# Designing a minibinder against FtsZ

This site on the cell division GTPase FtsZ from Methylobacterium mixes hydrophobic side chains with charged and polar groups. A binder has to cover the former while leaving the latter either water or a partner.

Target sequence: MQTFRLRVAFRDQRGVVRPPVRDEIVRAANLREAISALLSNADSLIVDGTNLAWLTDNDQNMVWSLRMDEHNAETT

Starting binder, 71 residues: MLKRKKKKYKVTIYNPKDGDYYEFYFYYEEDENGIRLLSFKIKYARSSSFIKAVLKFAFKILKELKLEAKQ

Here is the predicted structure of the unmutated complex.
């Protein structure tokens, strides 16, 4: 059983990340299982007003991230 | 004649341990009547075993944006 730290926040268009609205411990058999669980429960991962989620390991290394961005598209 | 704003919604997923990287693009229009999905594109940097879970997540995000998904 491994331990990861999940943080969820808002990252603006300039790339500034605001303080996390979620900061939680995630326990799973391995990183792959942690990611699968988070993706399968998307409604509980990304909450209103946020667009960034990431996991760190016990050494504070980022081992996974998810970012959602909205942009104006150029004419096709 | 409707005014239409073409927009792109991008989701980036990165897993540095496996070297997996995904970009999902939802191209849509917004007008007085709502939001209409124009296209959906996936771009890979490397292959991954997570594709099924990633697609389920992307589909849920599309529904939360009140876009009409095209299969």
């Amino acid at each position: 059983m491994q331990t990861f730290r999940l943080r969820v926040a808002f990252r603006d268009q300039r790339g500034v990340v605001r303080p996390p609205v979620r900061d939680e411990i995630v326990r799973a058999a391995n990183l792959r299982e942690a990611i699968s669980a988070l993706l399968s429960n998307a409604d509980s991962l990304i909450v209103d007003g946020t667009n960034l989620a990431w996991l760190t390991d016990n050494d504070q290394n980022m081992v996974w991230s998810l970012r959602m961005d909205e942009h104006n598209a150029e004419t096709t | 004649m409707l005014k239409r704003k073409k927009k792109k919604y991008k989701v980036t997923i990165y897993n540095p341990k496996d070297g997996d990287y995904y970009e999902f693009y939802f191209y849509y229009e917004e007008d007085e009547n709502g939001i209409r999905l124009l296209s959906f594109k996936i771009k890979y940097a490397r292959s991954s075993s997570f594709i099924k879970a990633v697609l389920k997540f992307a589909f849920k995000i599309l529904k939360e944006l009140k876009l009409e998904a095209k299969q």

All structures and outcomes here are computed rather than measured, however plausible they seem. Each design is built on and compared with the template, the best design so far.

1. With K6Q, F50Y, F57L and I61T, the design comes out behind in the prediction. Two replacements make the binder's helix less bulky or more polar, but neither this design nor the starting binder docks convincingly, so contacts cannot explain the result.

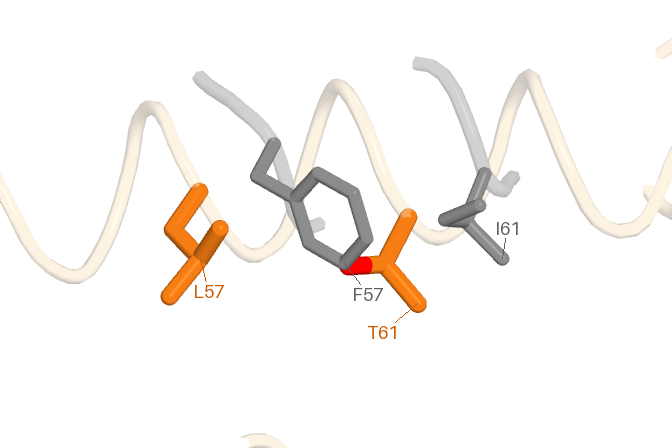
F57L and I61T, with the old binder overlaid on the new pose, show old side chains in gray and new in orange, while target residues, blue in other close-ups, are too distant to draw. Here and below, any dashes link polar atoms that lie close in one sampled model; the text follows the consensus of the predictions, so the two can differ.

2. K7L, I13M and A53M are disfavored by the calculation. The first two alter the binder's first strand and the third enlarges a helix residue. No reliable binding mode emerges to interpret.

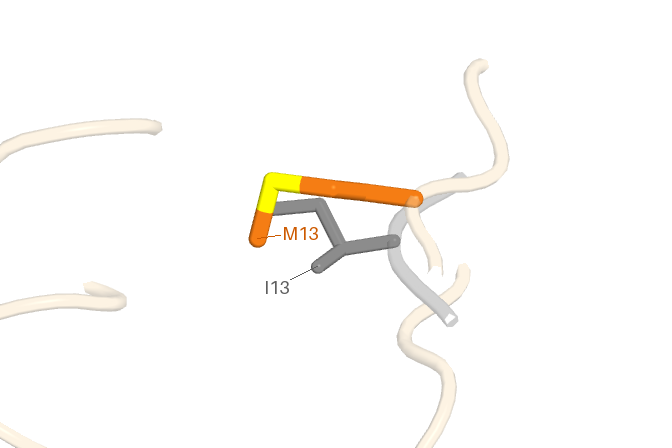
I13M is shown with the old binder overlaid on the new pose and no target residue in range.

3. K6L, I13L and F50L also come out behind in the prediction. Leucines in the first strand and a loop leave the binder's placement uncertain.

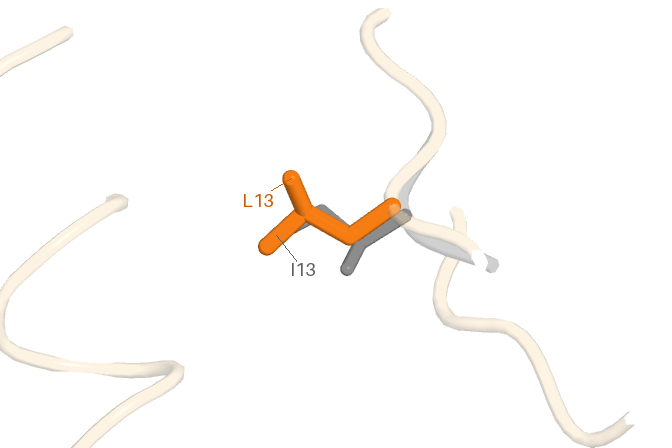
I13L appears with the old binder laid onto the new pose and no target residue nearby.

4. The calculation disfavors I13R, N15R, D18S and E64A. Adding arginines to the first strand and removing two acids makes the binder more positive, still without a dependable complex.

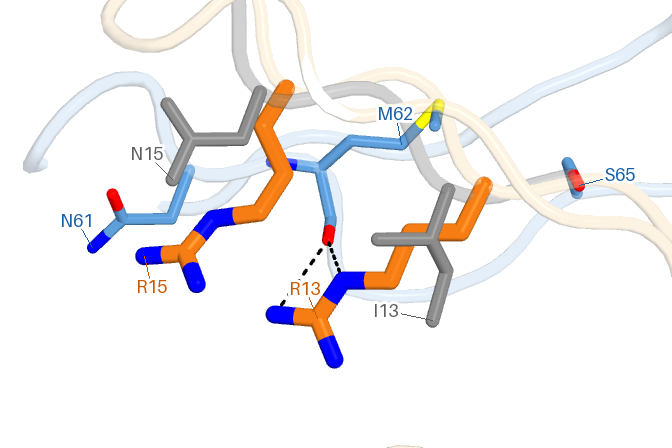
I13R and N15R appear near target Asn61, Met62 and Ser65, with the old binder overlaid on the new pose.

5. Y9L, Y14H, P16F and E64K are expected to enhance affinity greatly. The binder now docks, its first strand pairing with a target strand. Binder His14 and Phe16 form backbone hydrogen bonds with target Ser65 and Val63, respectively, and Phe16, in the adjoining loop, lies against target Met62 through Ser65. Binder Leu9 meets target Met68 and Glu70, while Lys64 on the binder's helix bonds to the backbone of target Ile46. Proline lacks a backbone NH, so its removal may help the pairing, although no replacement is tested alone. All four enter the template.

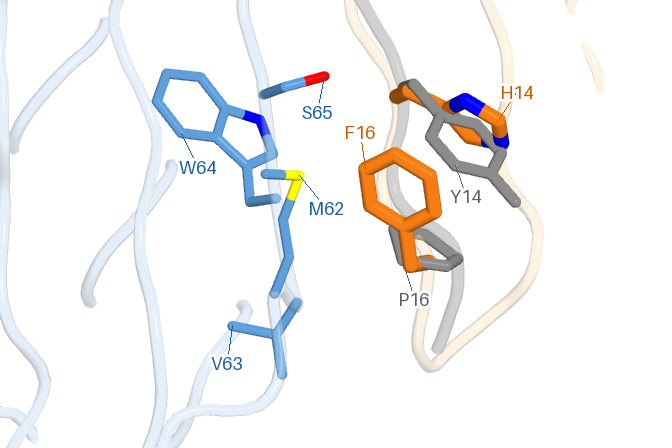
P16F and Y14H are drawn with target Met62, Val63, Trp64 and Ser65.

6. With K10Y, F57I and K60H, the modelled interface deteriorates. Binder Tyr10 adds packing against target Asp69, but on the binder's helix Ile57 no longer reaches target Leu66, and His60 trades a bond to the target Ser40 backbone for contact with Asp43. Binder Glu30 also approaches target Glu70. The lost contacts and this repulsion may outweigh the gains.

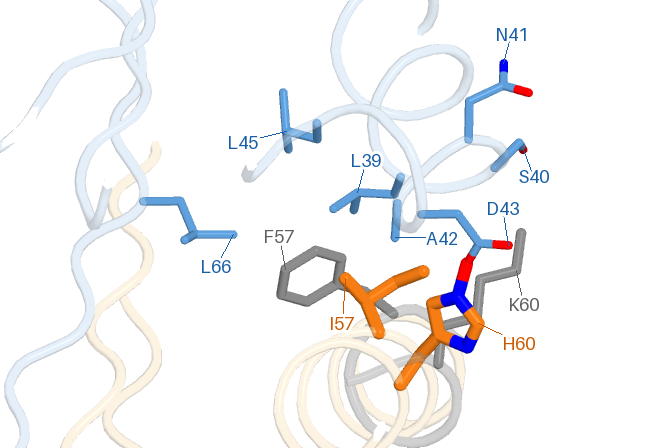
F57I and K60H appear with target Leu39 through Asp43, Leu45 and Leu66.

7. K17R, S49M, F50R and K64S leave the prediction about level. Binder Arg17 gains a salt bridge to target Asp57, and the hydrogen bond to target Arg32 passes from binder position 49 to Ser48. Binder positions 50 and 64 lose their contacts with target Ile35 and Ile46. Gains and losses plausibly cancel, and the template stays.

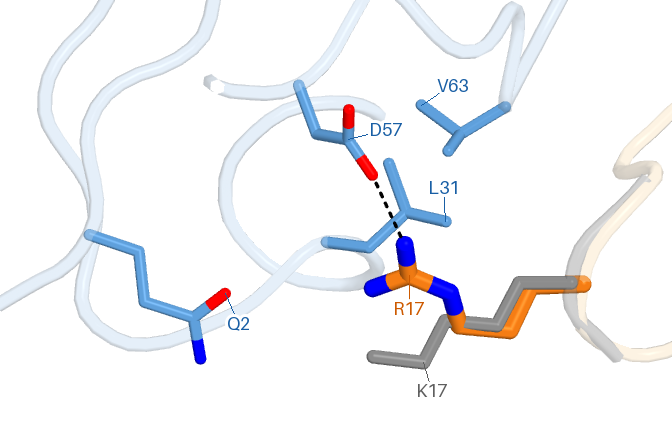
K17R is shown among target Gln2, Leu31, Asp57 and Val63.

8. K8A, H14Y and F16M are expected to reduce affinity. All three positions keep their backbone bonds. Binder Met16 still touches target Met62 and Val63 but gives up Trp64 and Ser65. The contacts do not establish whether this or either strand replacement is responsible.

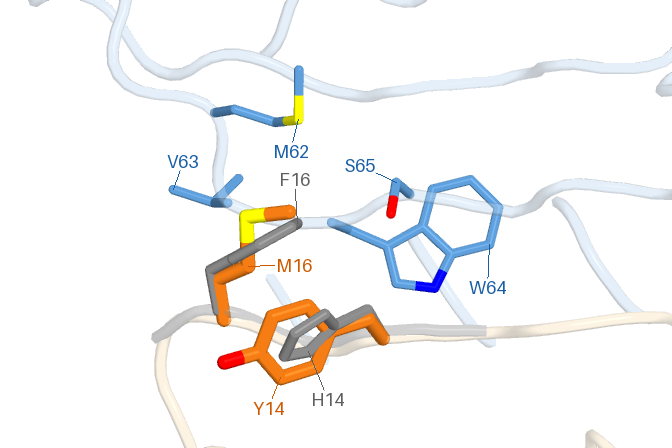
F16M and H14Y lie beside target Met62 through Ser65.

9. K7Y, K8Y and S47E make no appreciable difference to the calculation. On the binder's first strand, Tyr7 rests against target Glu70 and Asn72, and Tyr8 against target His71. Binder position 47 loses a glancing contact with target Arg32. The added aromatic packing brings no evident net benefit, and the template is unchanged.

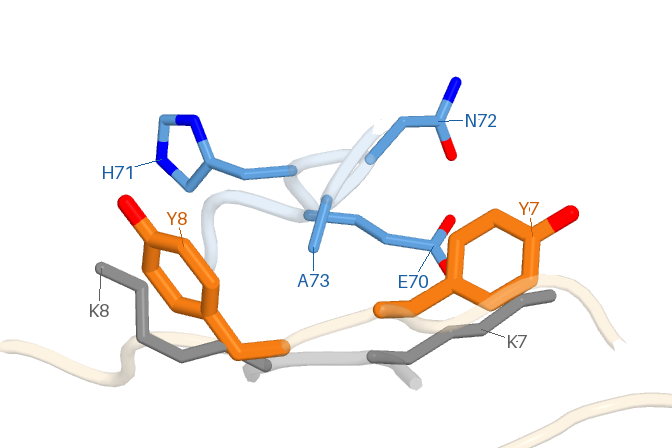
K8Y and K7Y are drawn with target Glu70 through Ala73.

10. The design carrying K7L, H14Y and F57I comes out behind in the prediction. Binder Leu7 meets target Asn72 and Tyr14 keeps its backbone bond, but Ile57 loses target Leu39 and Leu66, retaining only Ala42. Binder Asn15, Lys60 and Lys64 also lose contacts. Both F57I designs suggest that a shorter, branched side chain spans this hydrophobic patch poorly, though neither isolates the replacement.

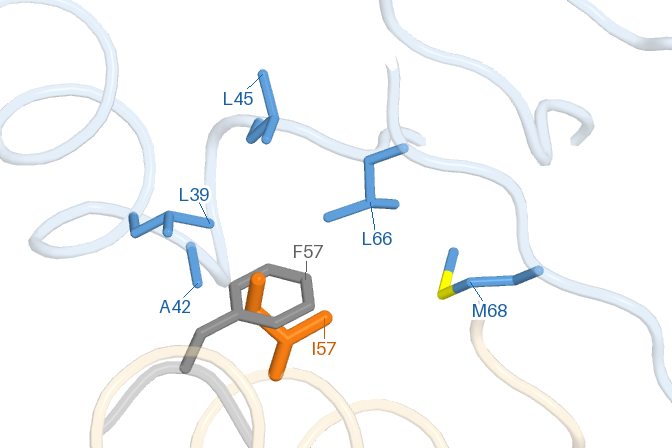
F57I is shown with target Leu39, Ala42, Leu45, Leu66 and Met68.

11. With Y27V, S49T and F50L, the modelled interface improves. In the binder's loop, Leu50 keeps contact with target Ile35 and adds Ser36, while Thr49 only grazes target Arg32, to which serine was hydrogen-bonded. Binder Asn15 gains contact with target Leu31. Leucine may fit the target helix more comfortably, but binder position 27, which has no lasting target contact, could act through the fold. All three join the template.

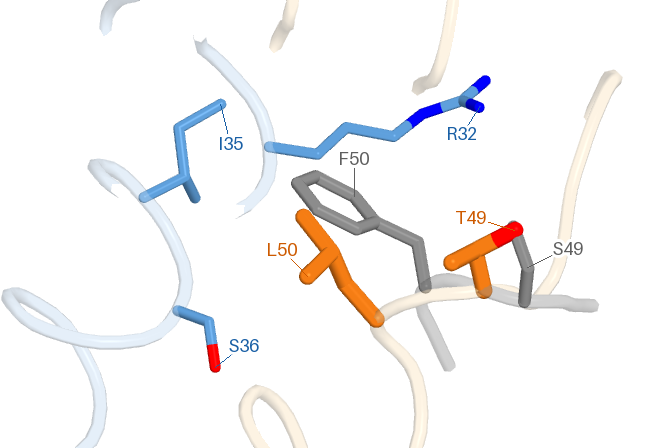
F50L and S49T appear with target Arg32, Ile35 and Ser36.

12. L9I, I13Y and E68D are disfavored by the calculation. Binder Tyr13 adds target Ile35 to its neighbors Trp64 and Leu66, binder Asp68 avoids the like charge of target Asp48, and binder Phe57 gains packing. However, binder Ile9, Lys7 and Phe16 lose target Glu70, Asn72 and Ser65, respectively. Those losses, or a tyrosine hydroxyl in hydrophobic surroundings, may account for the result.

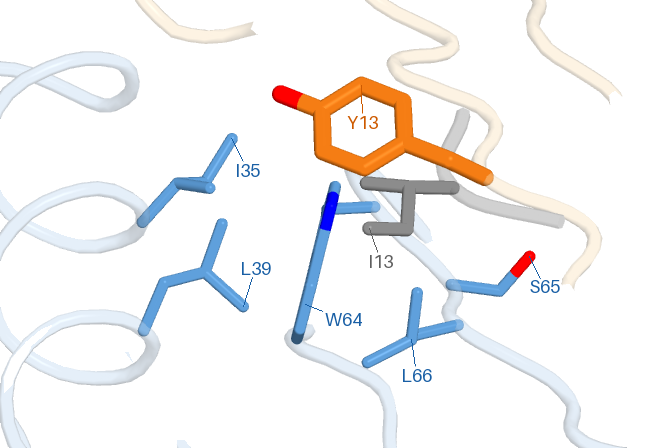
I13Y sits among target Ile35, Leu39, Trp64, Ser65 and Leu66.

13. K7S, L9R, F16W and Y28D are expected to reduce affinity sharply. The binder no longer docks reliably. All four original residues touch the target, including binder Leu9 and Tyr28, which respectively pack against and hydrogen-bond to target Glu70. Aspartate could repel that glutamate and tryptophan could crowd the paired strands, but the cause is unresolved.

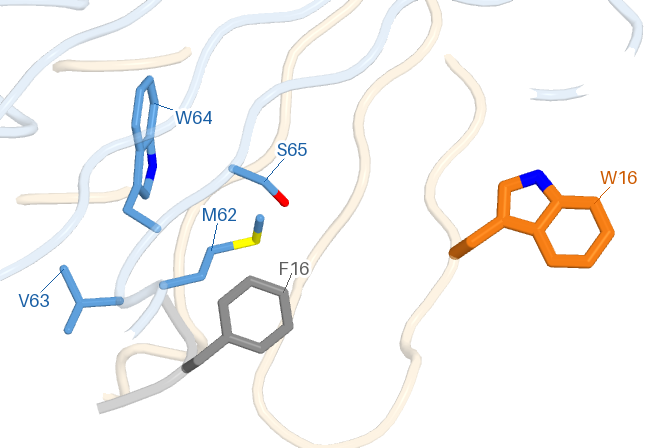
F16W is overlaid on the template's pose beside target Met62 through Ser65.

14. K10N, V11M and T12Y make the modelled interface deteriorate. The backbone bonds to target Asp69 and Arg67 survive, and binder Tyr12 adds packing against that arginine. Binder Met11, however, loses target Leu66, binder Leu9 loses Met68 and Glu70, and binder Asn15 loses Leu31. The β-branched valine and threonine may hold this strand in a better shape for packing.

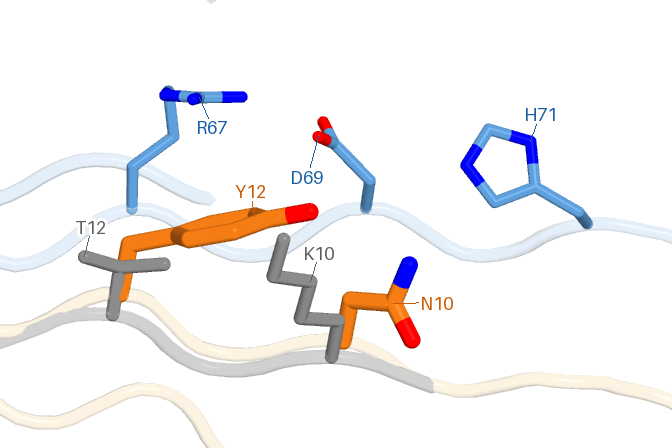
T12Y and K10N are drawn with target Arg67, Asp69 and His71.

15. K8I, F16L and A45T come out about even in the prediction and are not kept. Binder Ile8 adds packing against target His71 and Ala73, Leu16 gives up target Trp64 and Ser65, and Thr45 makes no persistent contact. Binder Lys7, Asn15 and Asp18 also lose some packing. An aromatic ring at position 16 thus appears dispensable, at least in this combination.

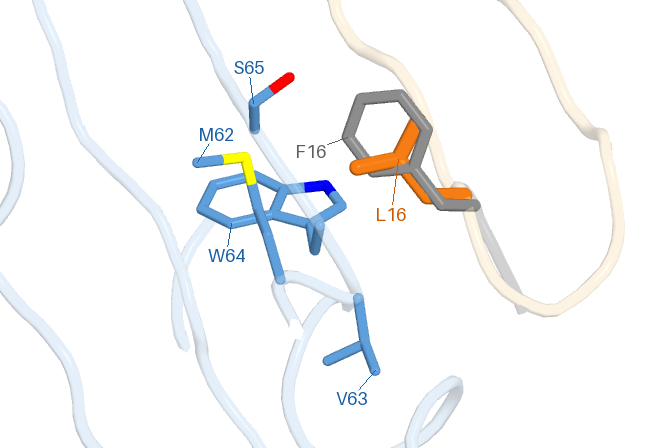
F16L appears alongside target Met62 through Ser65.

16. R4K, F16Q and R36T are favored by the calculation. Binder Gln16 keeps the backbone bond to target Val63 and packing against Met62 through Trp64. It adds hydrogen bonds to the backbone of target Trp64 and Ser65 and to the Ser65 side chain. Binder Phe57 gains target Leu45, Ile46 and Met68, while binder Lys7, Leu9 and Lys60 give up some contact. Positions 4 and 36 have no stable target contacts, so the glutamine amide is the likeliest contributor, though it is not tested alone. All three are kept.

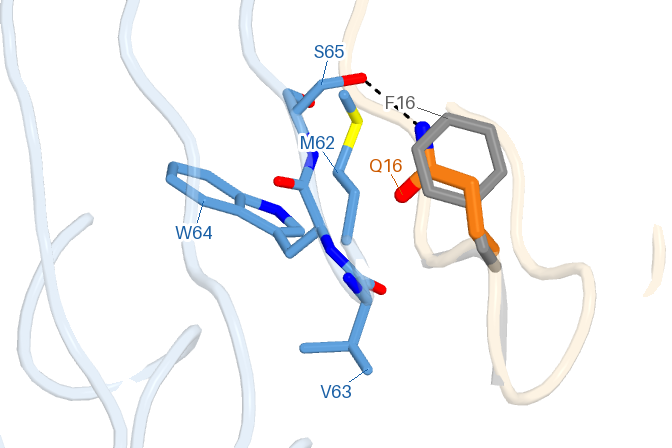
F16Q is shown with target Met62 through Ser65.

Design 16 is the best overall, far ahead of the starting binder in the prediction and with a confidently modelled interface. It combines the replacements of designs 5, 11 and 16.

Final sequence: MLKKKKKKLKVTIHNQKDGDYYEFYFVYEEDENGITLLSFKIKYARSSTLIKAVLKFAFKILKKLKLEAKQ

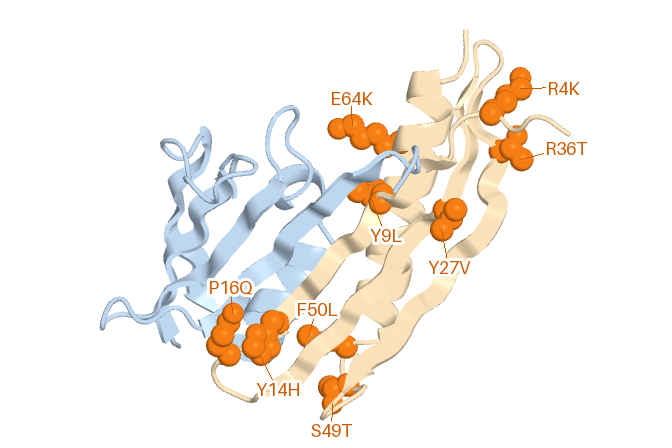
The final complex shows the target in pale blue and the binder in pale orange, with side chains that differ from the start as orange spheres.

The predictions favor a binder that pairs with the target's strand from Val63 to Ala73, using backbone hydrogen bonds from the even positions 6 through 16. Between these, they favor moderately sized hydrophobic residues: binder Leu9 against target Glu70, and Val11 and Ile13 over target Trp64, Leu66 and Met68. At position 16, the preferred design has glutamine, which both packs and hydrogen-bonds.

On the binder's helix, the predictions favor Phe57, whose ring bridges the target's helical residues Leu39, Ala42 and Leu45 and its strand residues Leu66 and Met68. In the binder's loop, Leu50 covers target Ile35 and Ser36. Complementary charges complete the modelled interface, with binder Asp18 and Asp20 pairing with target Arg32, and binder Lys64 with target Asp48.

The calculations argue against shortening binder position 57, enlarging positions 11 to 13, keeping proline at 16, or bringing acids close to target Glu70. Extra packing at binder positions 7 and 8 shows no clear benefit. Each of these preferences is inferred from replacements made in groups.